# Mutations in a minibinder against a carboxymuconolactone decarboxylase-like protein

## The starting interface

The starting design was an 83-residue helical minibinder set against a carboxymuconolactone decarboxylase-like domain-containing protein from Actinomycetota. All structures and effects described here were computed, and none was confirmed by experiment.

Target: MALTEYDSELDIDPMFATTHREVWRRLGECGTWWTGTERVAAMSEARAAFECQLCSERSDALSPSMIEGTHDSVSELPRQAVELVHKLTTDPGRLTQEWANATIDALGEERYVELAIIVCTQYVIESFAKCLGLALLELPTPGEGAPSQVRPTDVGDVGAWVSQTLDKALANVSRAGSLVPDTEVLWRDIVQCHYSRGPEFAELVWNRALSRPQTELVASTVSALNECFY

Starting design: GFGPEFFFLRVFGSPDPERQRRLDEVSEEFRRNPDAFDDEFLSRIMDRLGLSQVQMAAIAAFAPPAIERRVRRVLAERRRRAS

In silico complex, binder last:
């Protein structure tokens, strides 16, 4: 039962549970640049980040980089991997090129991209559960094996912070995590699952974050959608 | 247009300098004005779009932590009233 639907009084389409649990299991598999054990350690760090004192102080600060300290880590991951996981989980809106460059210099761009995808994908699955009062999934069993360390051959500098596919047939949004394609597919699976349930609202909500005048635009668009939808 | 992937794209930077500038501006505006997504606004949008709690959660799962926490609070209150 657990793999096909969430246990809730709410009417939750079984597709959410099916997709979330398969993606969750695969997040714990051996990746291209991180082992299964390391990937599951990153997932435990992402959970711990919500209880981390340094993260809490930085989230409240006007200048988070001025607050020095050590994260309340729960794993043996390298220091800069812990920094990436905690920062991305708790304060993703204030990522800077300086921070990214330092983190990429420490980890390498491939390990940076793979870890970032894991954190973002986990965040969406857990935020969905939290919003609906559902129990969080138990962390997956780490998969065995060694990372292949195979870099795609068609990637290069496109002006982003990391290398991306040079395939000009793809839009920039579809190229973002292309440095680690086997892990990026997990993110795409989550987006397809969630996006099919309200793409117009998701676009409007995120567009508000881009512009203050879009409060008025959201109100106008809601009215137009109600008139035109039917 | 902008979709739920906007947050995901932040971490990898943008090859478009204008898009990167807009992301930086939005991040700064959000930090200065966390009340832009208050509970009343979020509740009103749910009602106007006819979103179920599940649909709202599916969308809000992509939100930054501050917005996600507010959505979580709004949805928890609706569940309490329904009981």
């Amino acid at each position: 039962m657990a793999l096909t639907e969430y246990d809730s009084e709410l009417d939750i389409d079984p597709m959410f549970a099916t997709t979330h649990r398969e993606v969750w299991r695969r997040l714990g598999e051996c990746g291209t640049w991180w082992t299964g054990t390391e990937r599951v350690a990153a997932m435990s760090e992402a959970r711990a980040a919500f209880e981390c004192q340094l993260c809490s102080e930085r989230s409240d600060a006007l200048s988070p980089s001025m607050i020095e300290g050590t994260h309340d880590s729960v794993s043996e991951l390298p220091r800069q991997a812990v920094e990436l996981v905690h920062k991305l989980t708790t304060d993703p809106g204030r990522l800077t090129q300086e921070w990214a460059n330092a983190t990429i210099d420490a980890l390498g761009e491939e390990r940076y991209v793979e870890l970032a995808i894991i954190v973002c994908t986990q965040y969406v699955i857990e935020s969905f559960a939290k919003c609906l009062g559902l129990a969080l999934l138990e962390l997956p069993t780490p998969g065995e094996g060694a990372p292949s360390q195979v870099r795609p051959t068609d990637v290069g500098d496109v002006g982003a912070w990391v290398s991306q596919t040079l395939d000009k047939a793809l839009a920039n949004v579809s190229r973002a995590g292309s440095l680690v394609p086997d892990t990026e597919v997990l993110w795409r699976d989550i987006v397809q699952c969630h996006y099919s349930r309200g793409p117009e609202f998701a676009e409007l909500v995120w567009n508000r974050a881009l512009s203050r005048p879009q409060t008025e635009l959201v109100a106008s668009t809601v009215s137009a959608l109600n008139e035109c939808f039917y | 247009g902008f979709g739920p992937e906007f947050f995901f794209l932040r971490v990898f930077g943008s090859p478009d300098p204008e898009r990167q500038r807009r992301l930086d501006e939005v991040s700064e505006e959000f930090r200065r004005n966390p009340d832009a997504f208050d509970d009343e606004f979020l509740s009103r949008i749910m009602d106007r779009l006819g979103l179920s709690q599940v649909q709202m959660a599916a969308i809000a799962a992509f939100a930054p932590p501050a917005i996600e926490r507010r959505v979580r609070r709004v949805l928890a209150e609706r569940r309490r009233r329904a009981s």

Binder helix 1 laid Phe8, Val11 and Phe12 on a hydrophobic target surface including Tyr112, Ala116 and Ile117. Helix 4 lay along target Val124, Phe128 and His194, and helix 5 reached target Cys131.

## Helices 1 to 4

Trial 1 combined Phe12Gly, Phe41Asp and Ile59Val. Phe12 had nestled among target Tyr112, Val113, Ile117, Val162 and their neighbours, while Phe41 touched Thr215 and Ile59 touched Phe201. The variant was predicted to bind worse and was dropped. Gly12 kept only a backbone hydrogen bond to target Trp161, Asp41 had no stable partner, and Val59 found new ones, including Trp206. Losing the hydrophobic packing of two rings was the likely cost.

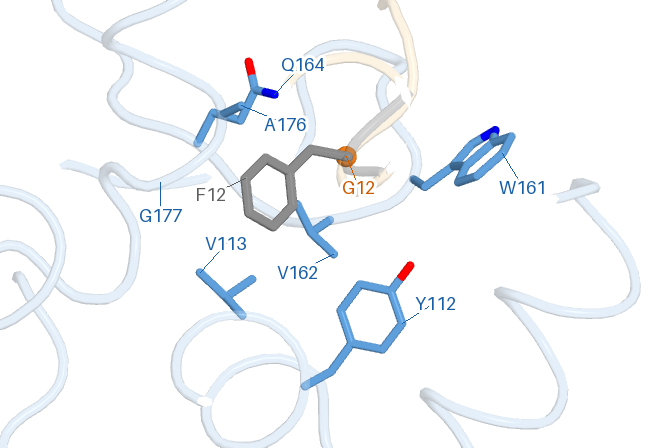
Phe12Gly near target Tyr112, Val113 and Trp161, with the old side chain gray, the new one orange and target residues blue. Dashes in these pictures mark polar contacts in a single prediction; some don't hold up in repeat predictions, and the text doesn't count them.

Trial 2 paired Glu29Asp, at a position without steady contacts, with Ala57Val, where alanine rested on target Phe128 and Leu132. Predicted binding fell, so the starting design stayed. Asp29 formed a salt bridge with target Arg212 and Val57 added Cys131, but the binder shifted and its Ala58 left Phe128. The branched valine may have pried helix 4 away.

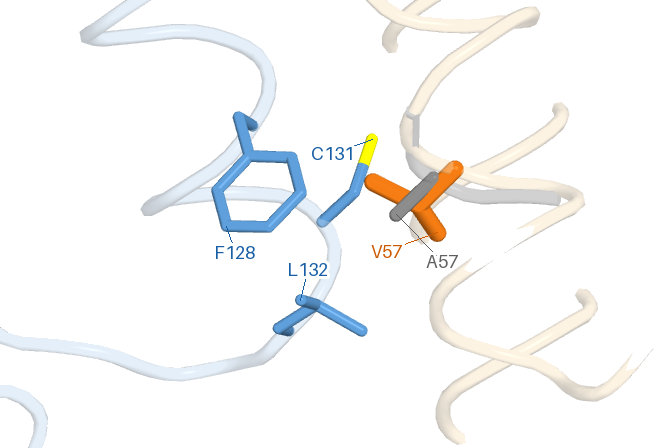
Ala57Val beside target Phe128, Cys131 and Leu132.

Trial 3 introduced Gly13Ala, Gln53Ala and Ala61Arg. Gly13 had grazed target Ala160 and Trp161, Gln53 had grazed Leu10 and Leu132, and Ala61 sat against Val124, Ser127 and Phe128. This design was predicted to bind far worse and could not be placed reliably. A long, charged arginine probably did not fit the alanine's largely nonpolar site, although the other mutations may have contributed.

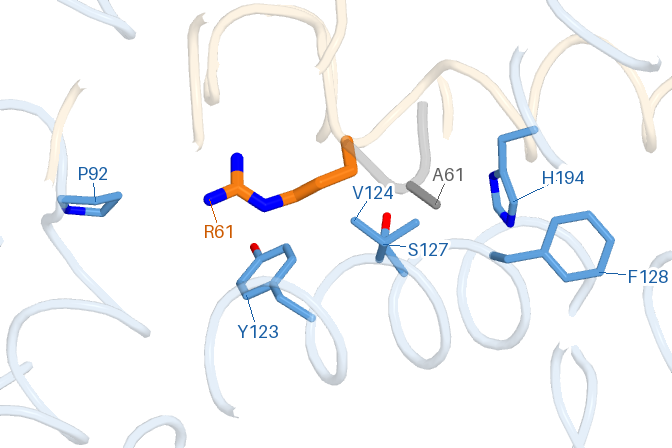
Ala61Arg with target Val124, Ser127 and Phe128.

## The N-terminal region and the ends of helix 4

Trial 4 made Gly3Asp, Phe6Tyr and Val26Gln. Gly3 had brushed target Tyr195 and Trp206, and the other two had no consistent partners. The result was predicted to bind better and became the best design so far. None of the new residues made steady contacts, and as the binder moved, its Ser27 lost a hydrogen bond to target Gly93. The contacts did not explain the gain.

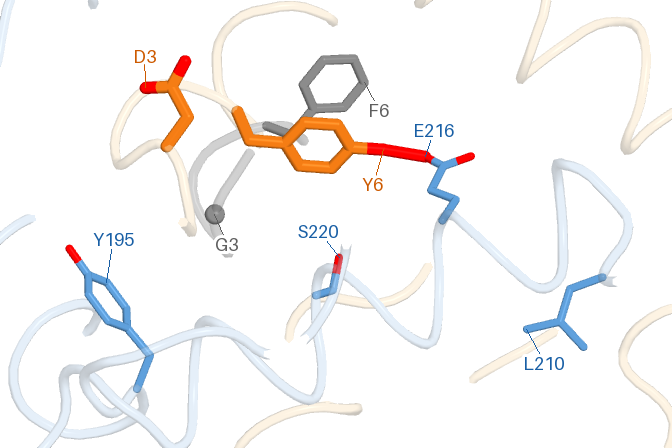
Phe6Tyr and Gly3Asp with target Tyr195, Leu210, Glu216 and Ser220.

Trial 5 combined the reversion Tyr6Phe, at a position still without steady contacts, with Pro65Thr. Pro65, in helix 5, had lain against target Thr90, Pro92 and Tyr123. The pair was predicted to bind worse than the best design so far and was discarded. Thr65 traded that packing for hydrogen bonds to target Thr89 and Tyr123. Proline's rigid, nonpolar ring may have suited the site better, but the reversion could also have mattered.

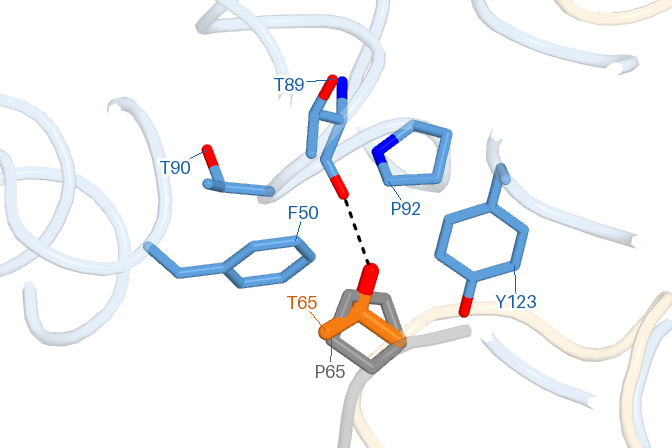
Pro65Thr near target Thr89, Thr90, Pro92 and Tyr123.

Trial 6 tested Arg10Gln, Glu25Val and Phe62Tyr. Arg10 lay loosely by target Pro92 and Leu95, Glu25 had no stable partner, and Phe62 sat among Val124, Trp187, Val191 and His194. Binding was predicted to weaken, and the mutations were set aside. Gln10 and Val25 gained nothing, while Tyr62 added target Tyr195 and hydrogen bonds to the Ile190 and Val191 backbone. Accommodating the hydroxyl may have displaced helix 1, since binder Phe8 left Ile117 and Phe12 left Tyr112.

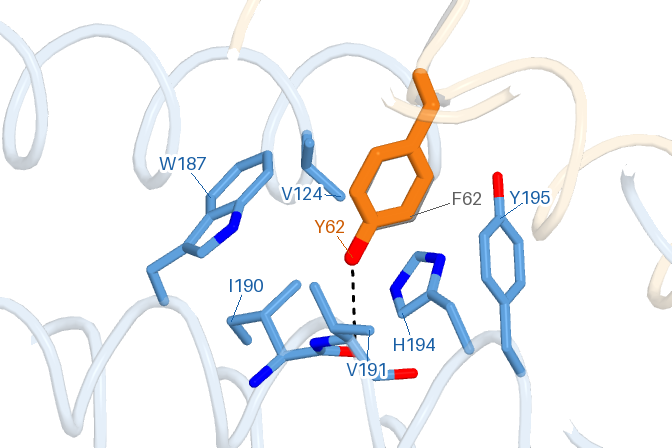
Phe62Tyr among target Val124, Trp187, Ile190, Val191 and His194.

Trial 7 shortened two side chains through Glu5Asp and Phe7Val. Glu5 had skimmed target Ala176, and Phe7 had rested on Cys120, Tyr123 and Trp187. The variant was predicted to bind about as well and was not adopted. Asp5 gained packing on target Val173, a hydrogen bond to Trp187 and a salt bridge with Arg188, whereas Val7 lost Tyr123. These effects may have cancelled.

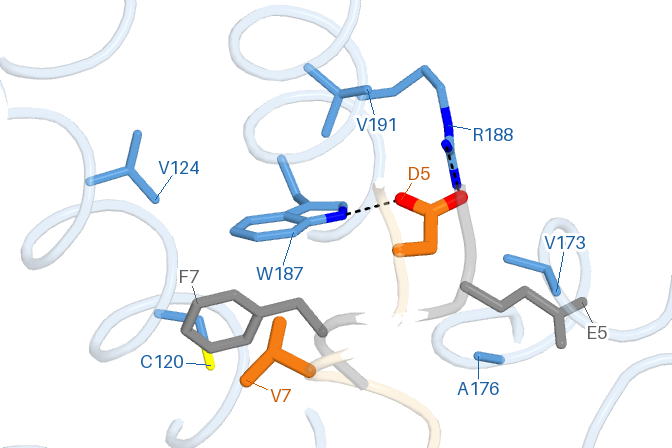
Glu5Asp and Phe7Val with target Cys120, Val173, Trp187 and Arg188.

Trial 8 joined Arg10Gln to Gln26Val and Ala36Gly. Arg10 had only glancing contacts, Gln26 had no steady ones, and the Ala36 backbone hydrogen-bonded to target Gln214. Predicted binding was worse, leaving the trial 4 design in place. Gln10 settled on target Pro92 and Gly93, and Val26 on Glu227, but Gly36 lost the hydrogen bond and binder Ala58 left Phe128. A more flexible loop at glycine was one possible cause.

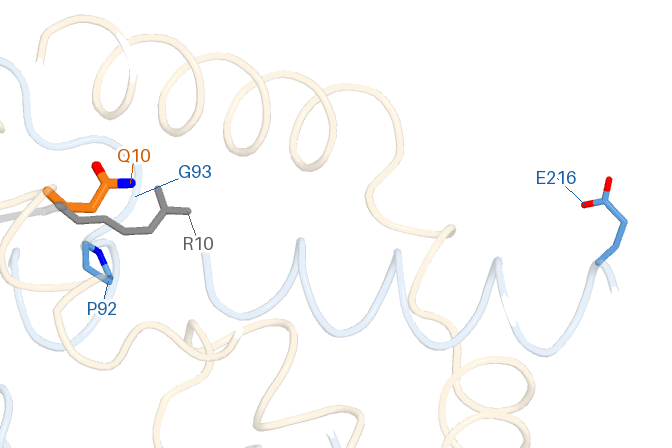
Arg10Gln beside target Pro92 and Gly93.

Trial 9 comprised Gln20Ser, Ala57Asn and Ala63Met. Gln20 had grazed target Trp161, Ala57 lay on Phe128 and Leu132, and the Ala63 backbone bonded to Tyr123. The design was predicted to bind much worse. Asn57 added target Cys131 and a hydrogen bond to the Phe128 backbone, but Ser20 and Met63 held no contacts, and binder Ala61 lost Ser127 and Phe128. The larger residues probably unseated helix 4.

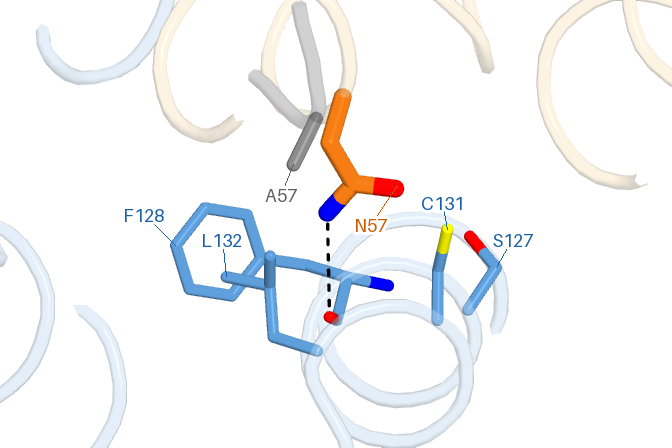
Ala57Asn with target Ser127, Phe128, Cys131 and Leu132.

Trial 10 paired Gly13Leu with Ala61Leu. Gly13 lay lightly against target Ala160, Trp161 and Gln164, and Ala61 against Val124, Ser127 and Phe128. Predicted binding dropped sharply, and no dependable placement emerged. Because leucine and arginine at position 61 fared alike, size seemed a likelier problem than charge. Both trials also replaced Gly13, however, so the two positions could not be separated.

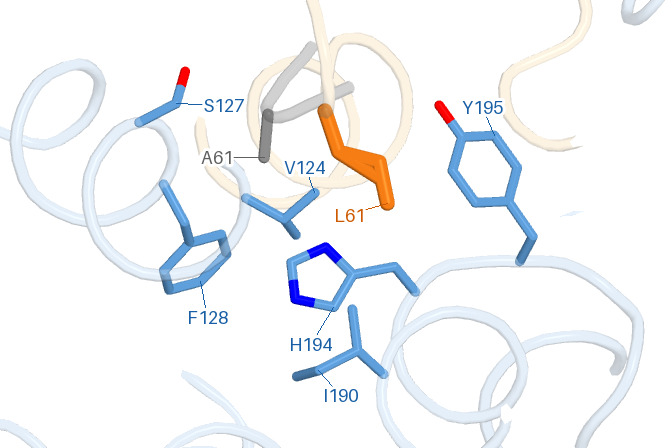
Ala61Leu among target Val124, Ser127, Phe128 and His194.

## Helix 3 and the surrounding contacts

Trial 11 made Gly1Met and Ile45Leu. Gly1 had only just reached target Ser223, and Ile45, in helix 3, had only just reached Val218. The variant was predicted to bind better and became the best design so far. Met1 packed against target Leu217 and Leu45 against Val218. In the shifted complex, binder Tyr6 also hydrogen-bonded to the Gly93 backbone, and Ile59 met Tyr195. Fuller coverage of the target's nonpolar Leu217–Val218 patch plausibly helped, though neither mutation was tested alone.

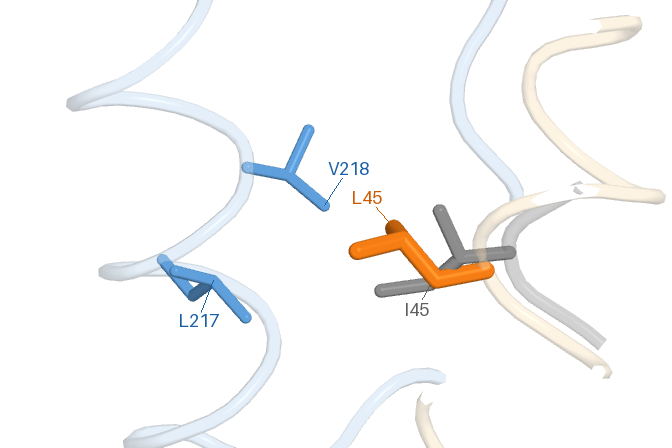
Ile45Leu beside target Leu217 and Val218.

Trial 12 combined Phe12Tyr, Ala57Val and Ala58Pro. Phe12 occupied its hydrophobic target site, Ala57 touched Phe128 and Leu132, and Ala58 touched Phe16, Phe128 and His194. The combination was predicted to bind far worse and was dropped. Tyr12 lost target Tyr112, Ala116 and Ile117. Val57 and Pro58 kept the old partners, but nearby binder Val54 left Ile12 and Phe16. A hydroxyl in a nonpolar site and a proline within a helix were both plausible liabilities.

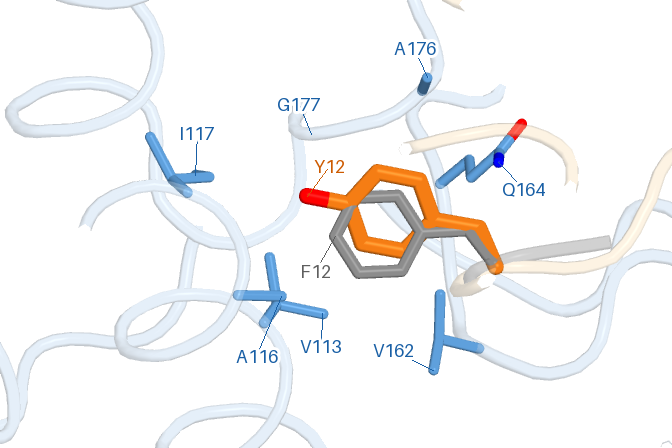
Phe12Tyr with target Val113, Ala116, Ile117 and Val162.

Trial 13 tested Arg10Met and Arg19Leu. Arg10 now packed on target Pro92 and hydrogen-bonded to the Leu95 backbone, while Arg19 brushed Asn172. Binding was predicted to be worse, and both arginines stayed. Leu19 reached target Cys228, but Met10 made only faint contacts, and binder Tyr6 and Val11 also lost partners. Methionine's side chain cannot donate a hydrogen bond, which may have loosened helix 1.

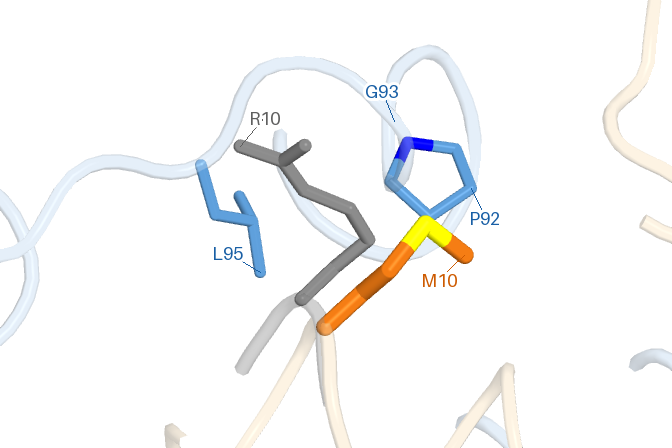
Arg10Met near target Pro92, Gly93 and Leu95.

Trial 14 paired Ala57Asn with Pro64Ile. Ala57 rested on target Phe128 and Leu132, and Pro64 skimmed Tyr123. The variant was predicted to bind far worse, and its position on the target was uncertain. Every design with a larger residue at position 57 had fared worse, suggesting limited room, although removing proline could also have disturbed the turn into helix 5.

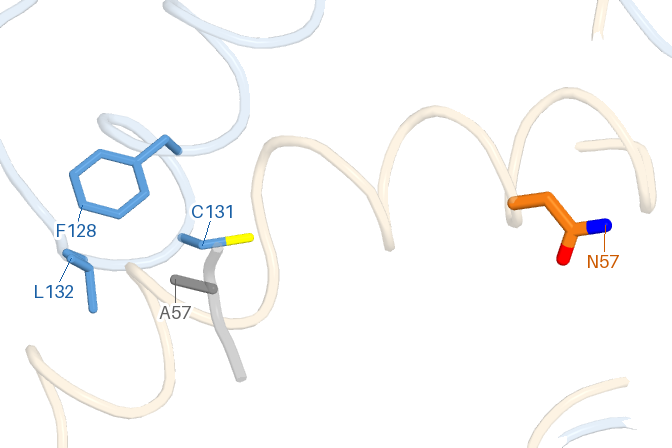
Ala57Asn, laid onto the earlier design's pose, with target Phe128, Cys131 and Leu132.

Trial 15 introduced Asp3Glu and Leu45Asp. Asp3 had grazed target Ser220 and Ala224, and Leu45 had packed on Val218. Predicted binding declined, and neither mutation was kept. Glu3 made a backbone hydrogen bond to target Glu203, and Asp45 lay on Leu217 instead of Val218, while binder Phe2 lost its hydrogen bond to Tyr195. A carboxylate was probably a poor match for this nonpolar patch.

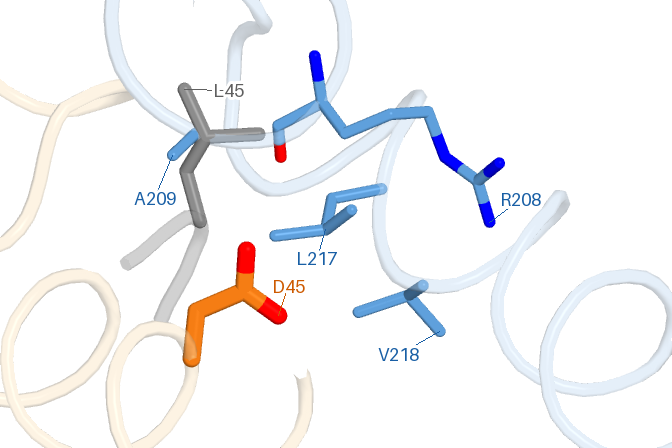
Leu45Asp with target Arg208, Ala209, Leu217 and Val218.

## The interface as a whole

The best design overall came from trial 11 and carried Gly1Met, Gly3Asp, Phe6Tyr, Val26Gln and Ile45Leu. It was predicted to bind far better than the starting design, with a confidently modelled interface.

Final design: MFDPEYFFLRVFGSPDPERQRRLDEQSEEFRRNPDAFDDEFLSRLMDRLGLSQVQMAAIAAFAPPAIERRVRRVLAERRRRAS

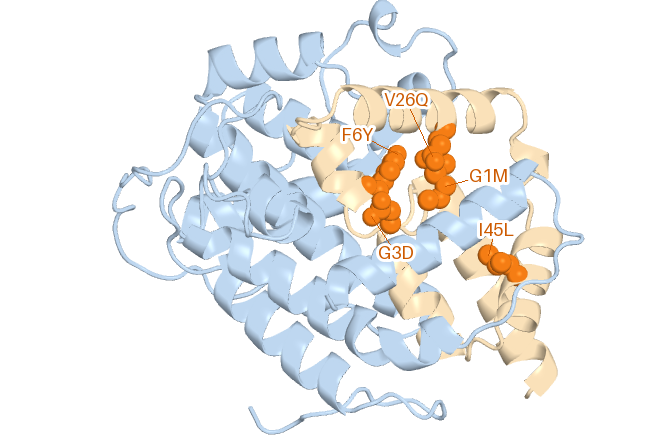
The final complex, with the target pale blue, the binder pale orange and side chains that differ from the start as orange spheres.

The predictions favored a binder that covered the target's hydrophobic surfaces with closely fitting side chains. In helix 1, Phe8, Val11 and Phe12 covered the site around target Ala116 and Ile117, with Arg10 bonding to the Leu95 backbone at its edge. Helix 4 did best with alanines at positions 57, 58 and 61 against target Phe128 and with Phe62 against Trp187, followed by prolines at 64 and 65. Nonpolar Met1, Phe41 and Leu45 suited target Leu217 and Val218.

Because mutations always came in groups, these preferences remained inferences. The predictions disfavored enlarging the helix 4 alanines or Gly13, adding hydroxyls to Phe12 or Phe62, and placing aspartate at positions 41 or 45. New hydrogen bonds and salt bridges did not appear to repay the loss of existing packing.